# Side-chain replacements in a minibinder for a lipoprotein carrier

The starting design was a 76-residue minibinder that set two helices and the loop between them against a bacterial outer-membrane lipoprotein carrier protein.

Target sequence: MKRFLILLPLLFLTGLTQAAEAPRSGIDSLRRFFSEVNSYSARFTQVVLDERLSPIQESSGTLWIERPNKFRWDYEKPYKQRIVADGERLWVYDVGLQQVSVRPLSGGLNDTPAMLLAGRGRLEDNFTIKPLSMQNDSEWVQLSPRRKDSGYEDIRIGFAQGKLRVLEMVDGFGQVTRVTFQSSRENPRIEPNRFSFTPPEGVDVVGE

Starting design: MSEKERELQQQIDENLINIMFEPDYDPKPIEKPPGLDPEEDPELYEKYEKRKEFFKKLRERRKKRRDRDRDRDRDR

Predicted structure:
């Protein structure tokens, strides 16, 4: 009887059929994420590594995204910071310094690394895209900016089972910012006021 | 991390975060942390000089692009 239950693998094969789907390349996972994920939420941990790959800073918080041009990064540890794109302006609020900076998003996000998260259009217009080797069951892709004044060398993105797991930005002097996502949700309903920012009373507001 | 190193890193991080989200952001000049001496802290001084030069060049390139875009629009 136990051998007969093992020999009823059709239900198992249904599960194996899902697992036997062709492995996604990093490029395929990137295109799916960019085209199909219009909102996103996750917890994140962030590590900044120097050019010798030694950690020099760690941060954590929560991220919300809604295409186009809306996102919120709430850094909670070690210091509280709020970075909010409301579709028209970018707000950066340093809670400890009680300072807000504001700038227009008049050019959108397409010439910045934030295009991957909250931008629209064709990625290839802004980046050269190259698949990397699969590593630790993650599909990796590298994006290199076409613009020479971008301020970074490369973005590397790791997908696990087609889901965004890690994003790395390599700057022009070899420092790496690595963001790892946890508890992520694709296409959640996000309250519209999540992307609204009003400076608190008594906070110094700088910029235009 | 020393006070000098922390001060330098804060300036770098401010520039990097704004660059990630705005194509026309002009990175601020990197100021030498008070008391940083190339003979006492050669490794940190080299980091400071490389970052200063990097953001200076980036600011110049972004300004040149904006000036070309403005001149093209005026000449139309």
């Amino acid at each position: 009887m136990k051998r007969f239950l093992i020999l009823l693998p059709l239900l198992f094969l249904t599960g194996l059929t899902q697992a036997a789907e062709a492995p996604r390349s990093g490029i395929d996972s990137l295109r799916r994420f960019f085209s199909e994920v219009n909102s996103y939420s996750a917890r994140f941990t962030q590590v900044v590594l120097d050019e010798r790959l030694s950690p020099i800073q760690e941060s954590s918080g929560t991220l919300w995204i809604e295409r186009p041009n809306k996102f919120r990064w709430d850094y909670e540890k070690p210091y509280k910071q709020r970075i909010v794109a409301d579709g028209e302006r970018l707000w950066v609020y340093d809670v400890g310094l009680q300072q807000v900076s504001v700038r227009p998003l008049s050019g959108g996000l397409n010439d910045t690394p934030a295009m991957l998260l909250a931008g629209r259009g064709r990625l290839e217009d802004n980046f050269t895209i190259k698949p990397l080797s699969m590593q630790n069951d993650s599909e990796w892709v590298q994006l290199s900016p076409r613009r020479k004044d971008s301020g970074y060398e490369d973005i590397r993105i790791g997908f696990a089972q087609g889901k965004l797991r890690v994003l790395e930005m390599v700057d022009g002097f070899g420092q790496v910012t690595r963001v790892t996502f946890q508890s992520s949700r694709e296409n959640p309903r996000i309250e519209p006021n999540r992307f609204s920012f009003t400076p608190p009373e008594g906070v110094d507001v700088v910029g235009e | 991390m020393s006070e000098k190193e922390r001060e330098l890193q804060q300036q770098i991080d401010e520039n990097l975060i704004n660059i990630m989200f705005e194509p026309d952001y002009d990175p601020k000049p990197i100021e030498k942390p008070p008391g940083l001496d190339p003979e006492e802290d050669p490794e940190l001084y080299e980091k400071y000089e490389k970052r200063k030069e990097f953001f200076k060049k980036l600011r110049e390139r972004r300004k040149k692009r904006r000036d070309r875009d403005r001149d093209r629009d005026r000449d139309r």

From helix 1, Met20 and Phe21 reached a hydrophobic patch that included target Trp73, Ile83 and Met169. Helix 2 lay along the target loops bearing Asp149 and Phe173. All structures and binding outcomes here are predictions, unsupported by experimental measurement. Each mutant was made from, and compared with, the best design so far, called the reference.

## 1. K47L

Lys47, in helix 2, only grazed target Ile56. Replacement by leucine was predicted to be damaging. No reliable pose emerged, and so slight an original contact did not explain the loss.

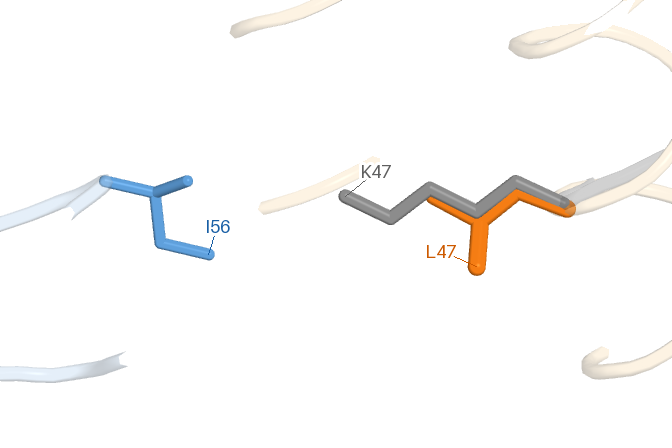
K47L overlaid on the earlier pose, with the old side chain gray, the new one orange and target Ile56 blue. These views use one predicted model apiece and draw its polar contacts as dashes; a bond that most other predictions lack is treated as absent in the text.

## 2. R51L

Arg51, in helix 2, rested against target Phe173. Leucine was predicted to be tolerated, but was not retained. The binder shifted, bringing Leu51 against target Ile56 and Gln57, and contacts gained elsewhere may have balanced those lost.

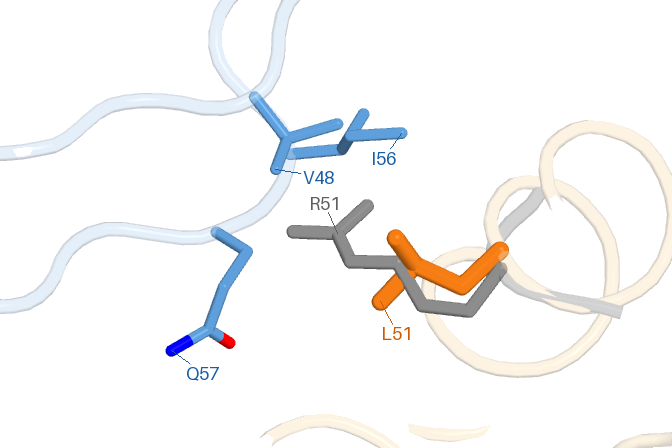
R51L beside target Val48, Ile56 and Gln57, with the old binder overlaid on the new pose.

## 3. F21G

Phe21, in helix 1, nestled among target Phe71, Trp73, Ile83, Leu90 and Ala114. Predicted affinity was lower with glycine. The mutant could not be placed with confidence, probably because removing the ring stripped away a hydrophobic anchor.

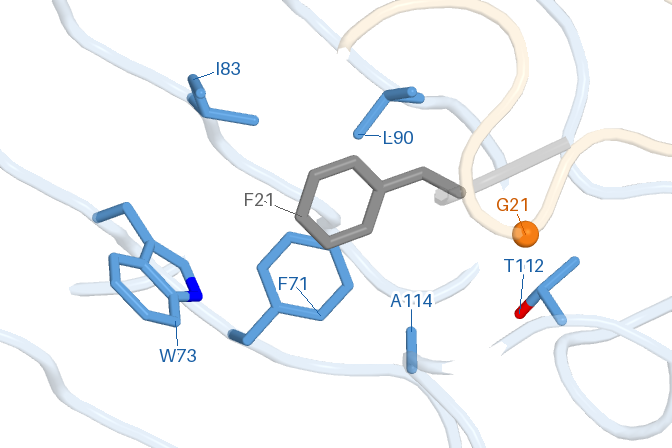
F21G overlaid on the earlier pose, near target Phe71, Trp73 and Ile83.

## 4. D13K

Asp13, in helix 1, brushed target Gln57 and Gln175. Lysine was favored by the calculation, and this mutant became the reference. Lys13 made only marginal contact with target Gln57 and Gln81, so the benefit may have come from removing a poorly paired carboxylate.

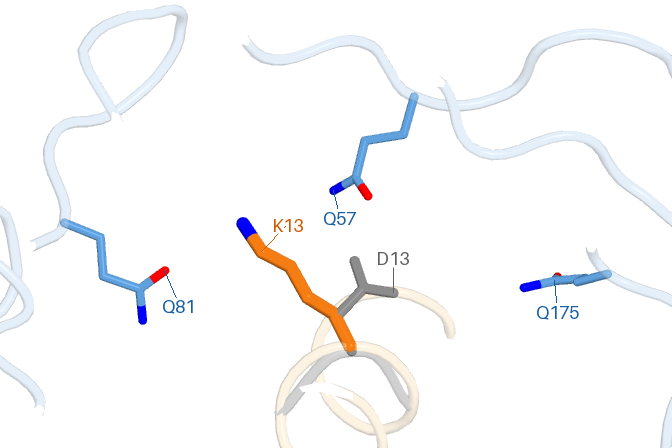
D13K with target Gln57, Gln81 and Gln175.

## 5. R51Y

In the new reference, binder Arg51 formed a salt bridge with target Glu51, hydrogen-bonded to Gln175 and touched Phe173. Tyrosine was expected to enhance affinity greatly and was carried forward.

Tyr51 hydrogen-bonded to target Asp171 and packed against both Asp171 and Phe173. The pose shifted, and binder Leu16 gained contact with target Met169, while contacts with target Tyr152 were lost. A ring tipped with a hydroxyl probably suited this aromatic and acidic site in a way that leucine could not.

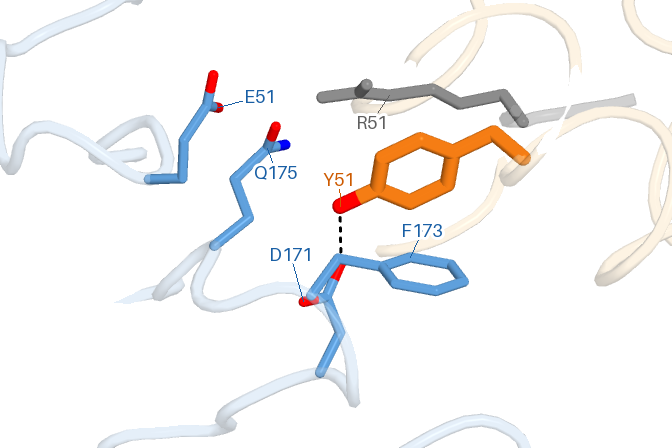
R51Y with target Glu51, Asp171, Phe173 and Gln175.

## 6. Q9F

Gln9, in helix 1, lay against target Ile56 and hydrogen-bonded to Gln175. Phenylalanine was strongly disfavored by the calculation. Its ring touched target Val48, Ile56 and Gln57, but the broader packing apparently could not repay the lost hydrogen bond.

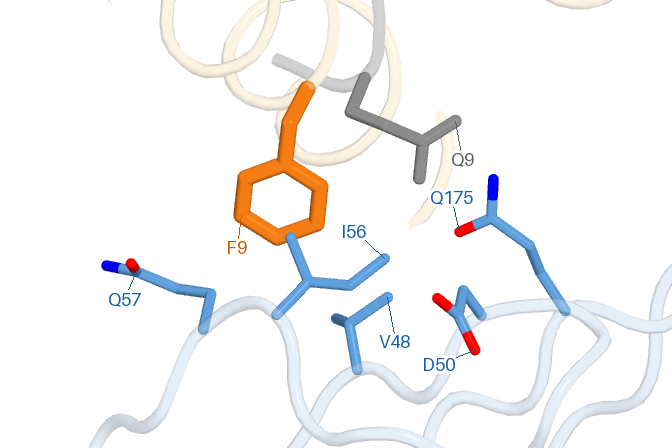
Q9F with target Val48, Ile56, Gln57 and Gln175.

## 7. K50V

Lys50, in helix 2, leaned on target Phe173. With valine, predicted affinity was much lower. Val50 still reached that ring, so contacts offered little explanation, although a β-branched side chain may have destabilized the helix.

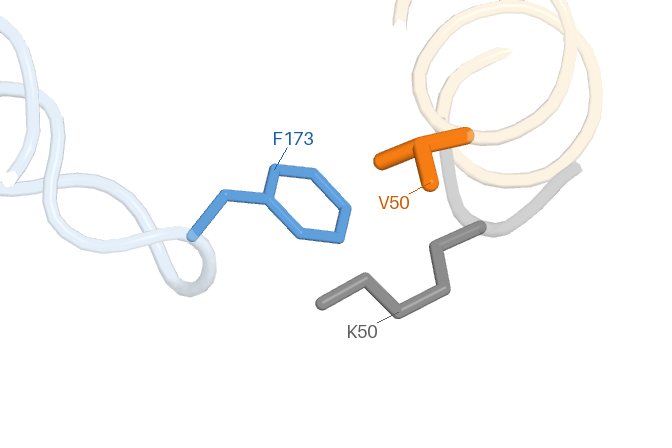
K50V beside target Phe173.

## 8. K13N

Binder Lys13 now packed against target Gln57 and hydrogen-bonded to it. Asparagine was predicted to be advantageous and entered the reference. Asn13 hydrogen-bonded to both target Gln57 and Gln175. An amide can donate and accept hydrogen bonds, which probably matched these glutamines better than either aspartate or lysine did.

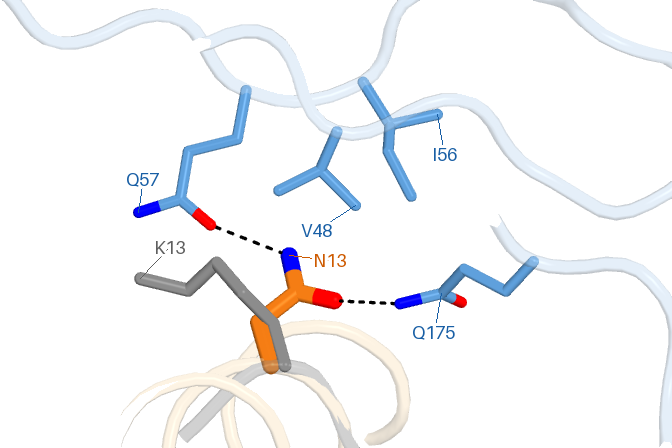
K13N with target Gln57 and Gln175.

## 9. F21I and D24T

Binder Phe21 contacted target Phe71, Trp73, Tyr75, Ile83 and Ala114, while Asp24, in the binder's loop, formed a salt bridge with target Arg147. The paired replacements were expected to hurt considerably. Ile21 retained only target Ile83, and Thr24 lost the bridge, merely skimming target Ser106. Reduced aromatic packing was a plausible cause, but the two effects could not be separated.

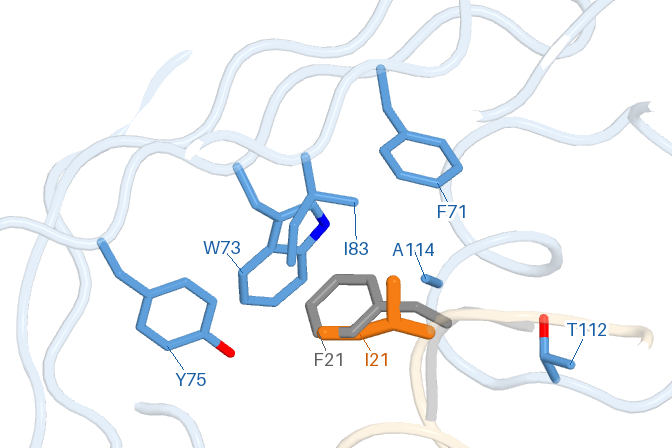
F21I with target Phe71, Trp73, Tyr75 and Ile83.

## 10. I19T and R65Q

Ile19, in helix 1, touched target Gly151. Arg65, in helix 2, lay against target Arg147 and formed a salt bridge with Asp149. Together the replacements were predicted to be very damaging. No dependable pose was found, and the loss of nonpolar surface, of charge, or of both could have been responsible.

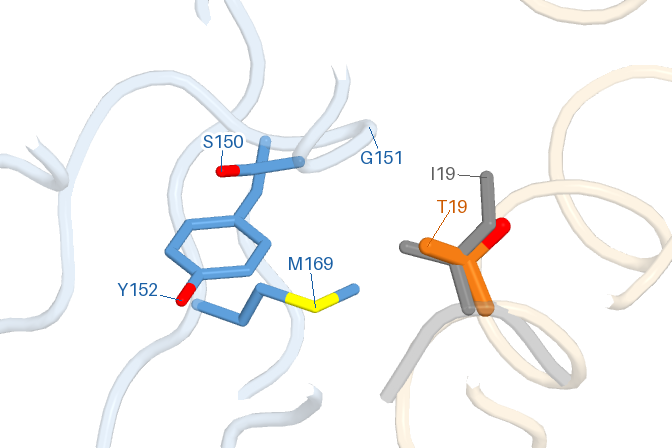
I19T with target Ser150, Gly151, Tyr152 and Met169.

## 11. L58Y and R65K

Leu58, in helix 2, packed against target Asp149 and Gly151, while binder Arg65 paired with the same aspartate. The double mutant was expected to reduce affinity sharply. In a shifted pose, Tyr58 scarcely reached target Gly151, and Lys65 made no salt bridge despite its positive charge. Helix 2 seemed to fit this loop less well, though neither replacement could be singled out.

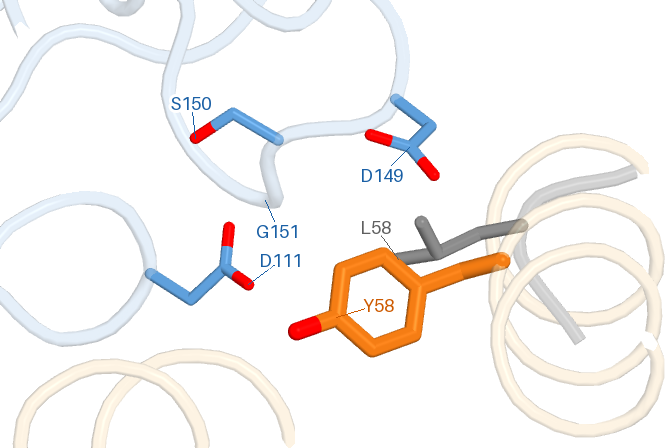
L58Y with target Asp149, Ser150 and Gly151.

## 12. F54L

Phe54, in helix 2, spanned target Gly151 and Phe173. The calculation strongly disfavored leucine. Leu54 kept only the Phe173 contact, suggesting that the larger ring was needed to reach both target loops.

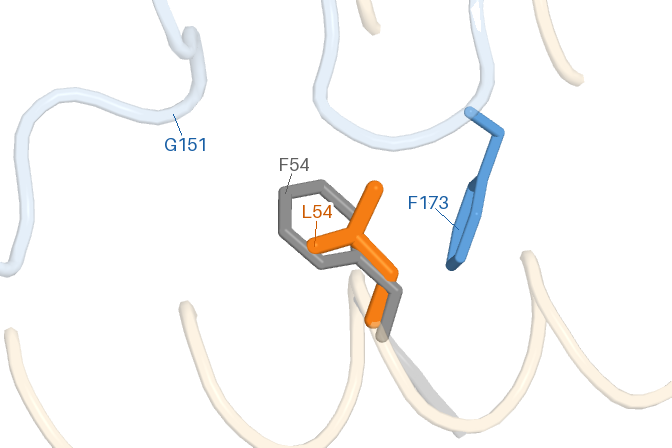
F54L with target Gly151 and Phe173.

## 13. E43Y

Glu43, in helix 2, formed a salt bridge with target Arg52. Tyrosine left predicted affinity essentially unchanged, and the reference stood. Tyr43 hydrogen-bonded to target Glu51 and Arg52 and lay against the latter, apparently an even exchange for the ion pair.

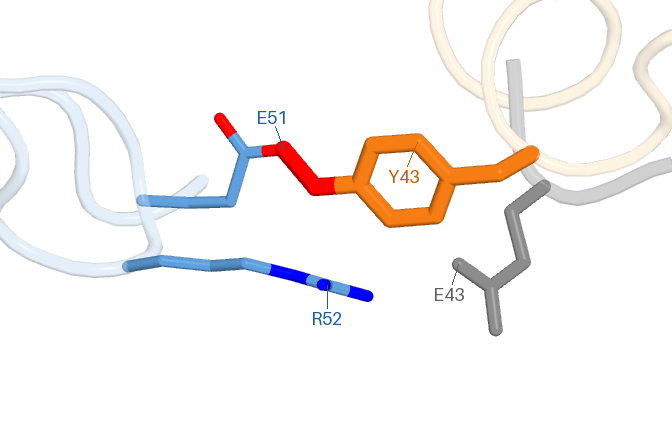
E43Y with target Glu51 and Arg52.

## 14. E31K

Glu31, in the binder's loop, had no persistent contact with the target. The charge reversal was predicted to be tolerated but was not adopted. Lys31 likewise found no steady partner, which probably explained why its charge mattered little.

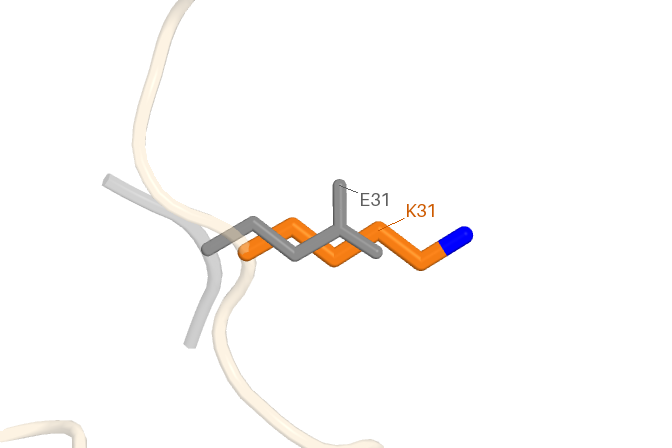
E31K, with no target residue near enough to be drawn.

## 15. M20L

Met20, in helix 1, packed against target Trp73, Pro113 and Met169, and its backbone hydrogen-bonded to that of Ala114. Predicted affinity was far lower with leucine. Leu20 kept all but the Trp73 contact, and binder Asp24 lost its bridge to target Arg147. The longer, flexible methionine probably reached where branched leucine could not.

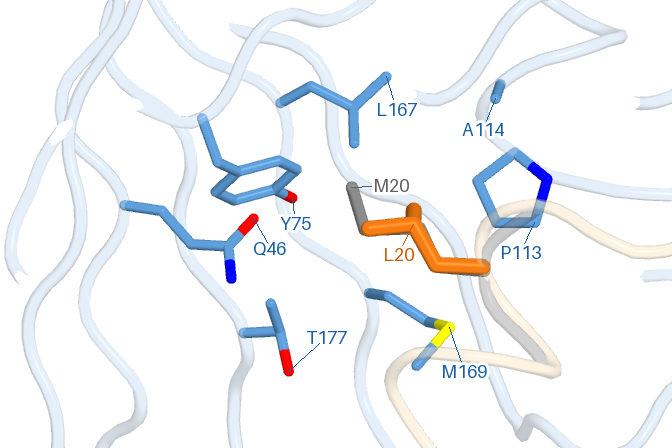
M20L with target Pro113, Ala114 and Met169.

## 16. F21Y

Binder Phe21 still occupied the patch around target Phe71 and Trp73. Adding a hydroxyl to its ring was expected to reduce affinity. Tyr21 retained only target Tyr75 and Ile83. Taken with the glycine mutant, this suggested a site suited to phenylalanine in both size and nonpolar character.

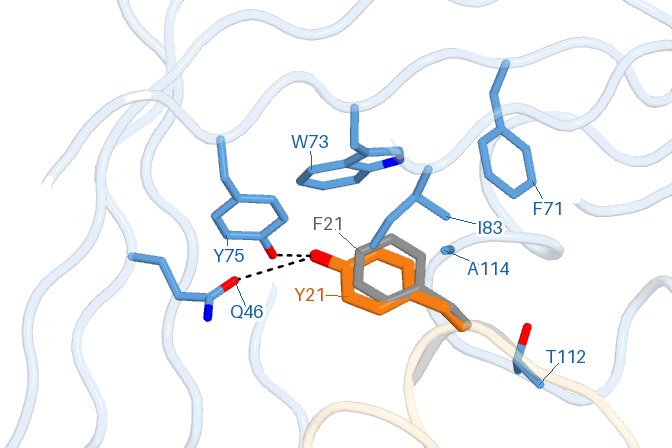
F21Y with target Phe71, Trp73, Tyr75 and Ile83.

## 17. R65Y

Binder Arg65 paired with target Asp149 while lying close to the like charge of target Arg147. Tyrosine was predicted to be highly damaging. It packed against both residues and hydrogen-bonded to the backbone of target Lys148, but the salt bridge disappeared, as did those made by binder Asp24 and Lys47. The lost charge pairing seemed to outweigh any relief of repulsion.

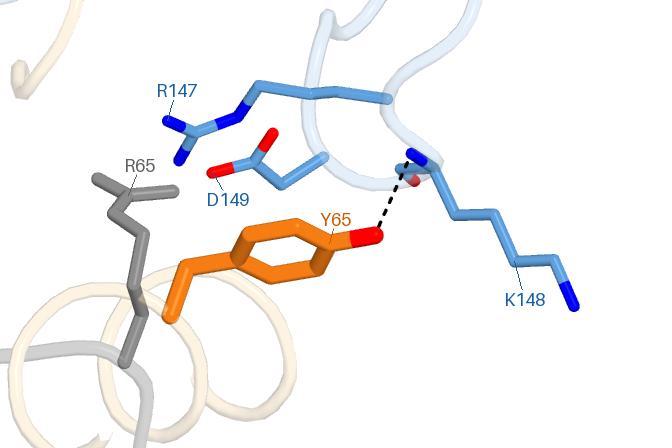
R65Y with target Arg147, Lys148 and Asp149.

## 18. Q10R and I17Q

In helix 1, Gln10 had no lasting target contact, and Ile17 only grazed target Gln46. The two replacements were expected to help, and both were kept. Arg10 also lacked a steady partner, whereas Gln17 hydrogen-bonded to target Gln46 and Tyr75. These bonds may have outweighed the loss of binder Asp24's salt bridge, but neither replacement was tested alone.

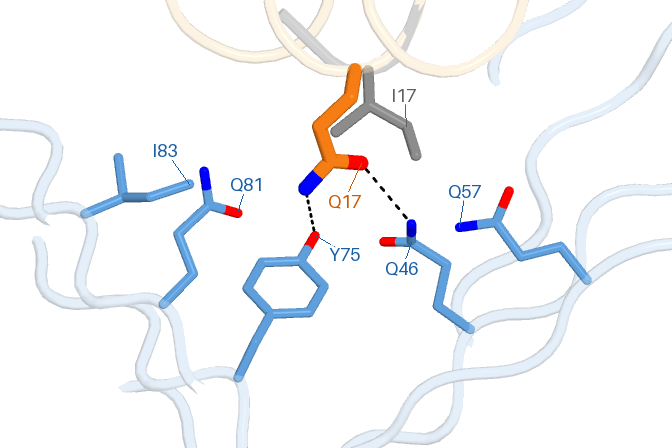
I17Q with target Gln46, Tyr75 and Ile83.

## The final design and the target's preferences

Mutant 18 was the best design overall. It differed from the start by Q10R, D13N, I17Q and R51Y, its interface was modelled with confidence, and its predicted affinity was much higher.

Final design: MSEKERELQRQINENLQNIMFEPDYDPKPIEKPPGLDPEEDPELYEKYEKYKEFFKKLRERRKKRRDRDRDRDRDR

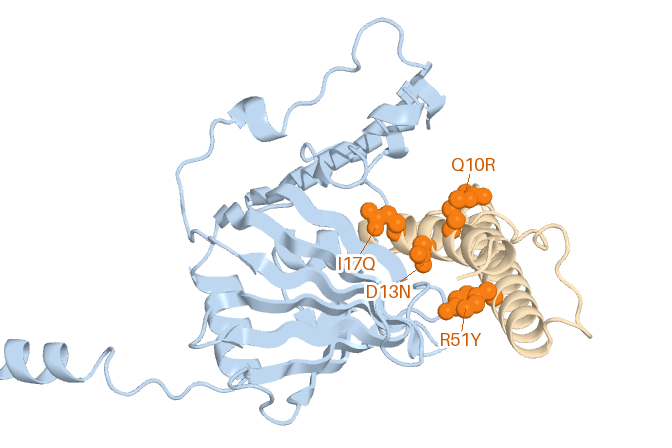
The final complex, with the target pale blue, the binder pale orange and the side chains changed from the start as orange spheres.

The predictions favored a hydrophobic center with flexible methionine at binder position 20 and phenylalanine at 21, both reaching target Trp73. Beside it they favored amides at binder positions 9 and 13, and possibly 17, hydrogen-bonding to the target's glutamines and Tyr75.

On helix 2, they favored tyrosine at 51 for target Asp171 and Phe173, phenylalanine at 54 to span two loops, and arginine at 65 for target Asp149. Support for binder Ile19 and Leu58 was weaker, since each was replaced only as part of a pair. Positions 31 and 43 each tolerated the replacement tried.

The calculation disfavored shrinking or hydroxylating the ring at 21, leucine at 20 or 54, and tyrosine at 65. It also disfavored the hydrophobic replacements of binder Gln9, Lys47 and Lys50. Overall, it favored preserving the fitted hydrophobic center and supplying hydrogen-bond partners for the polar target residues around it.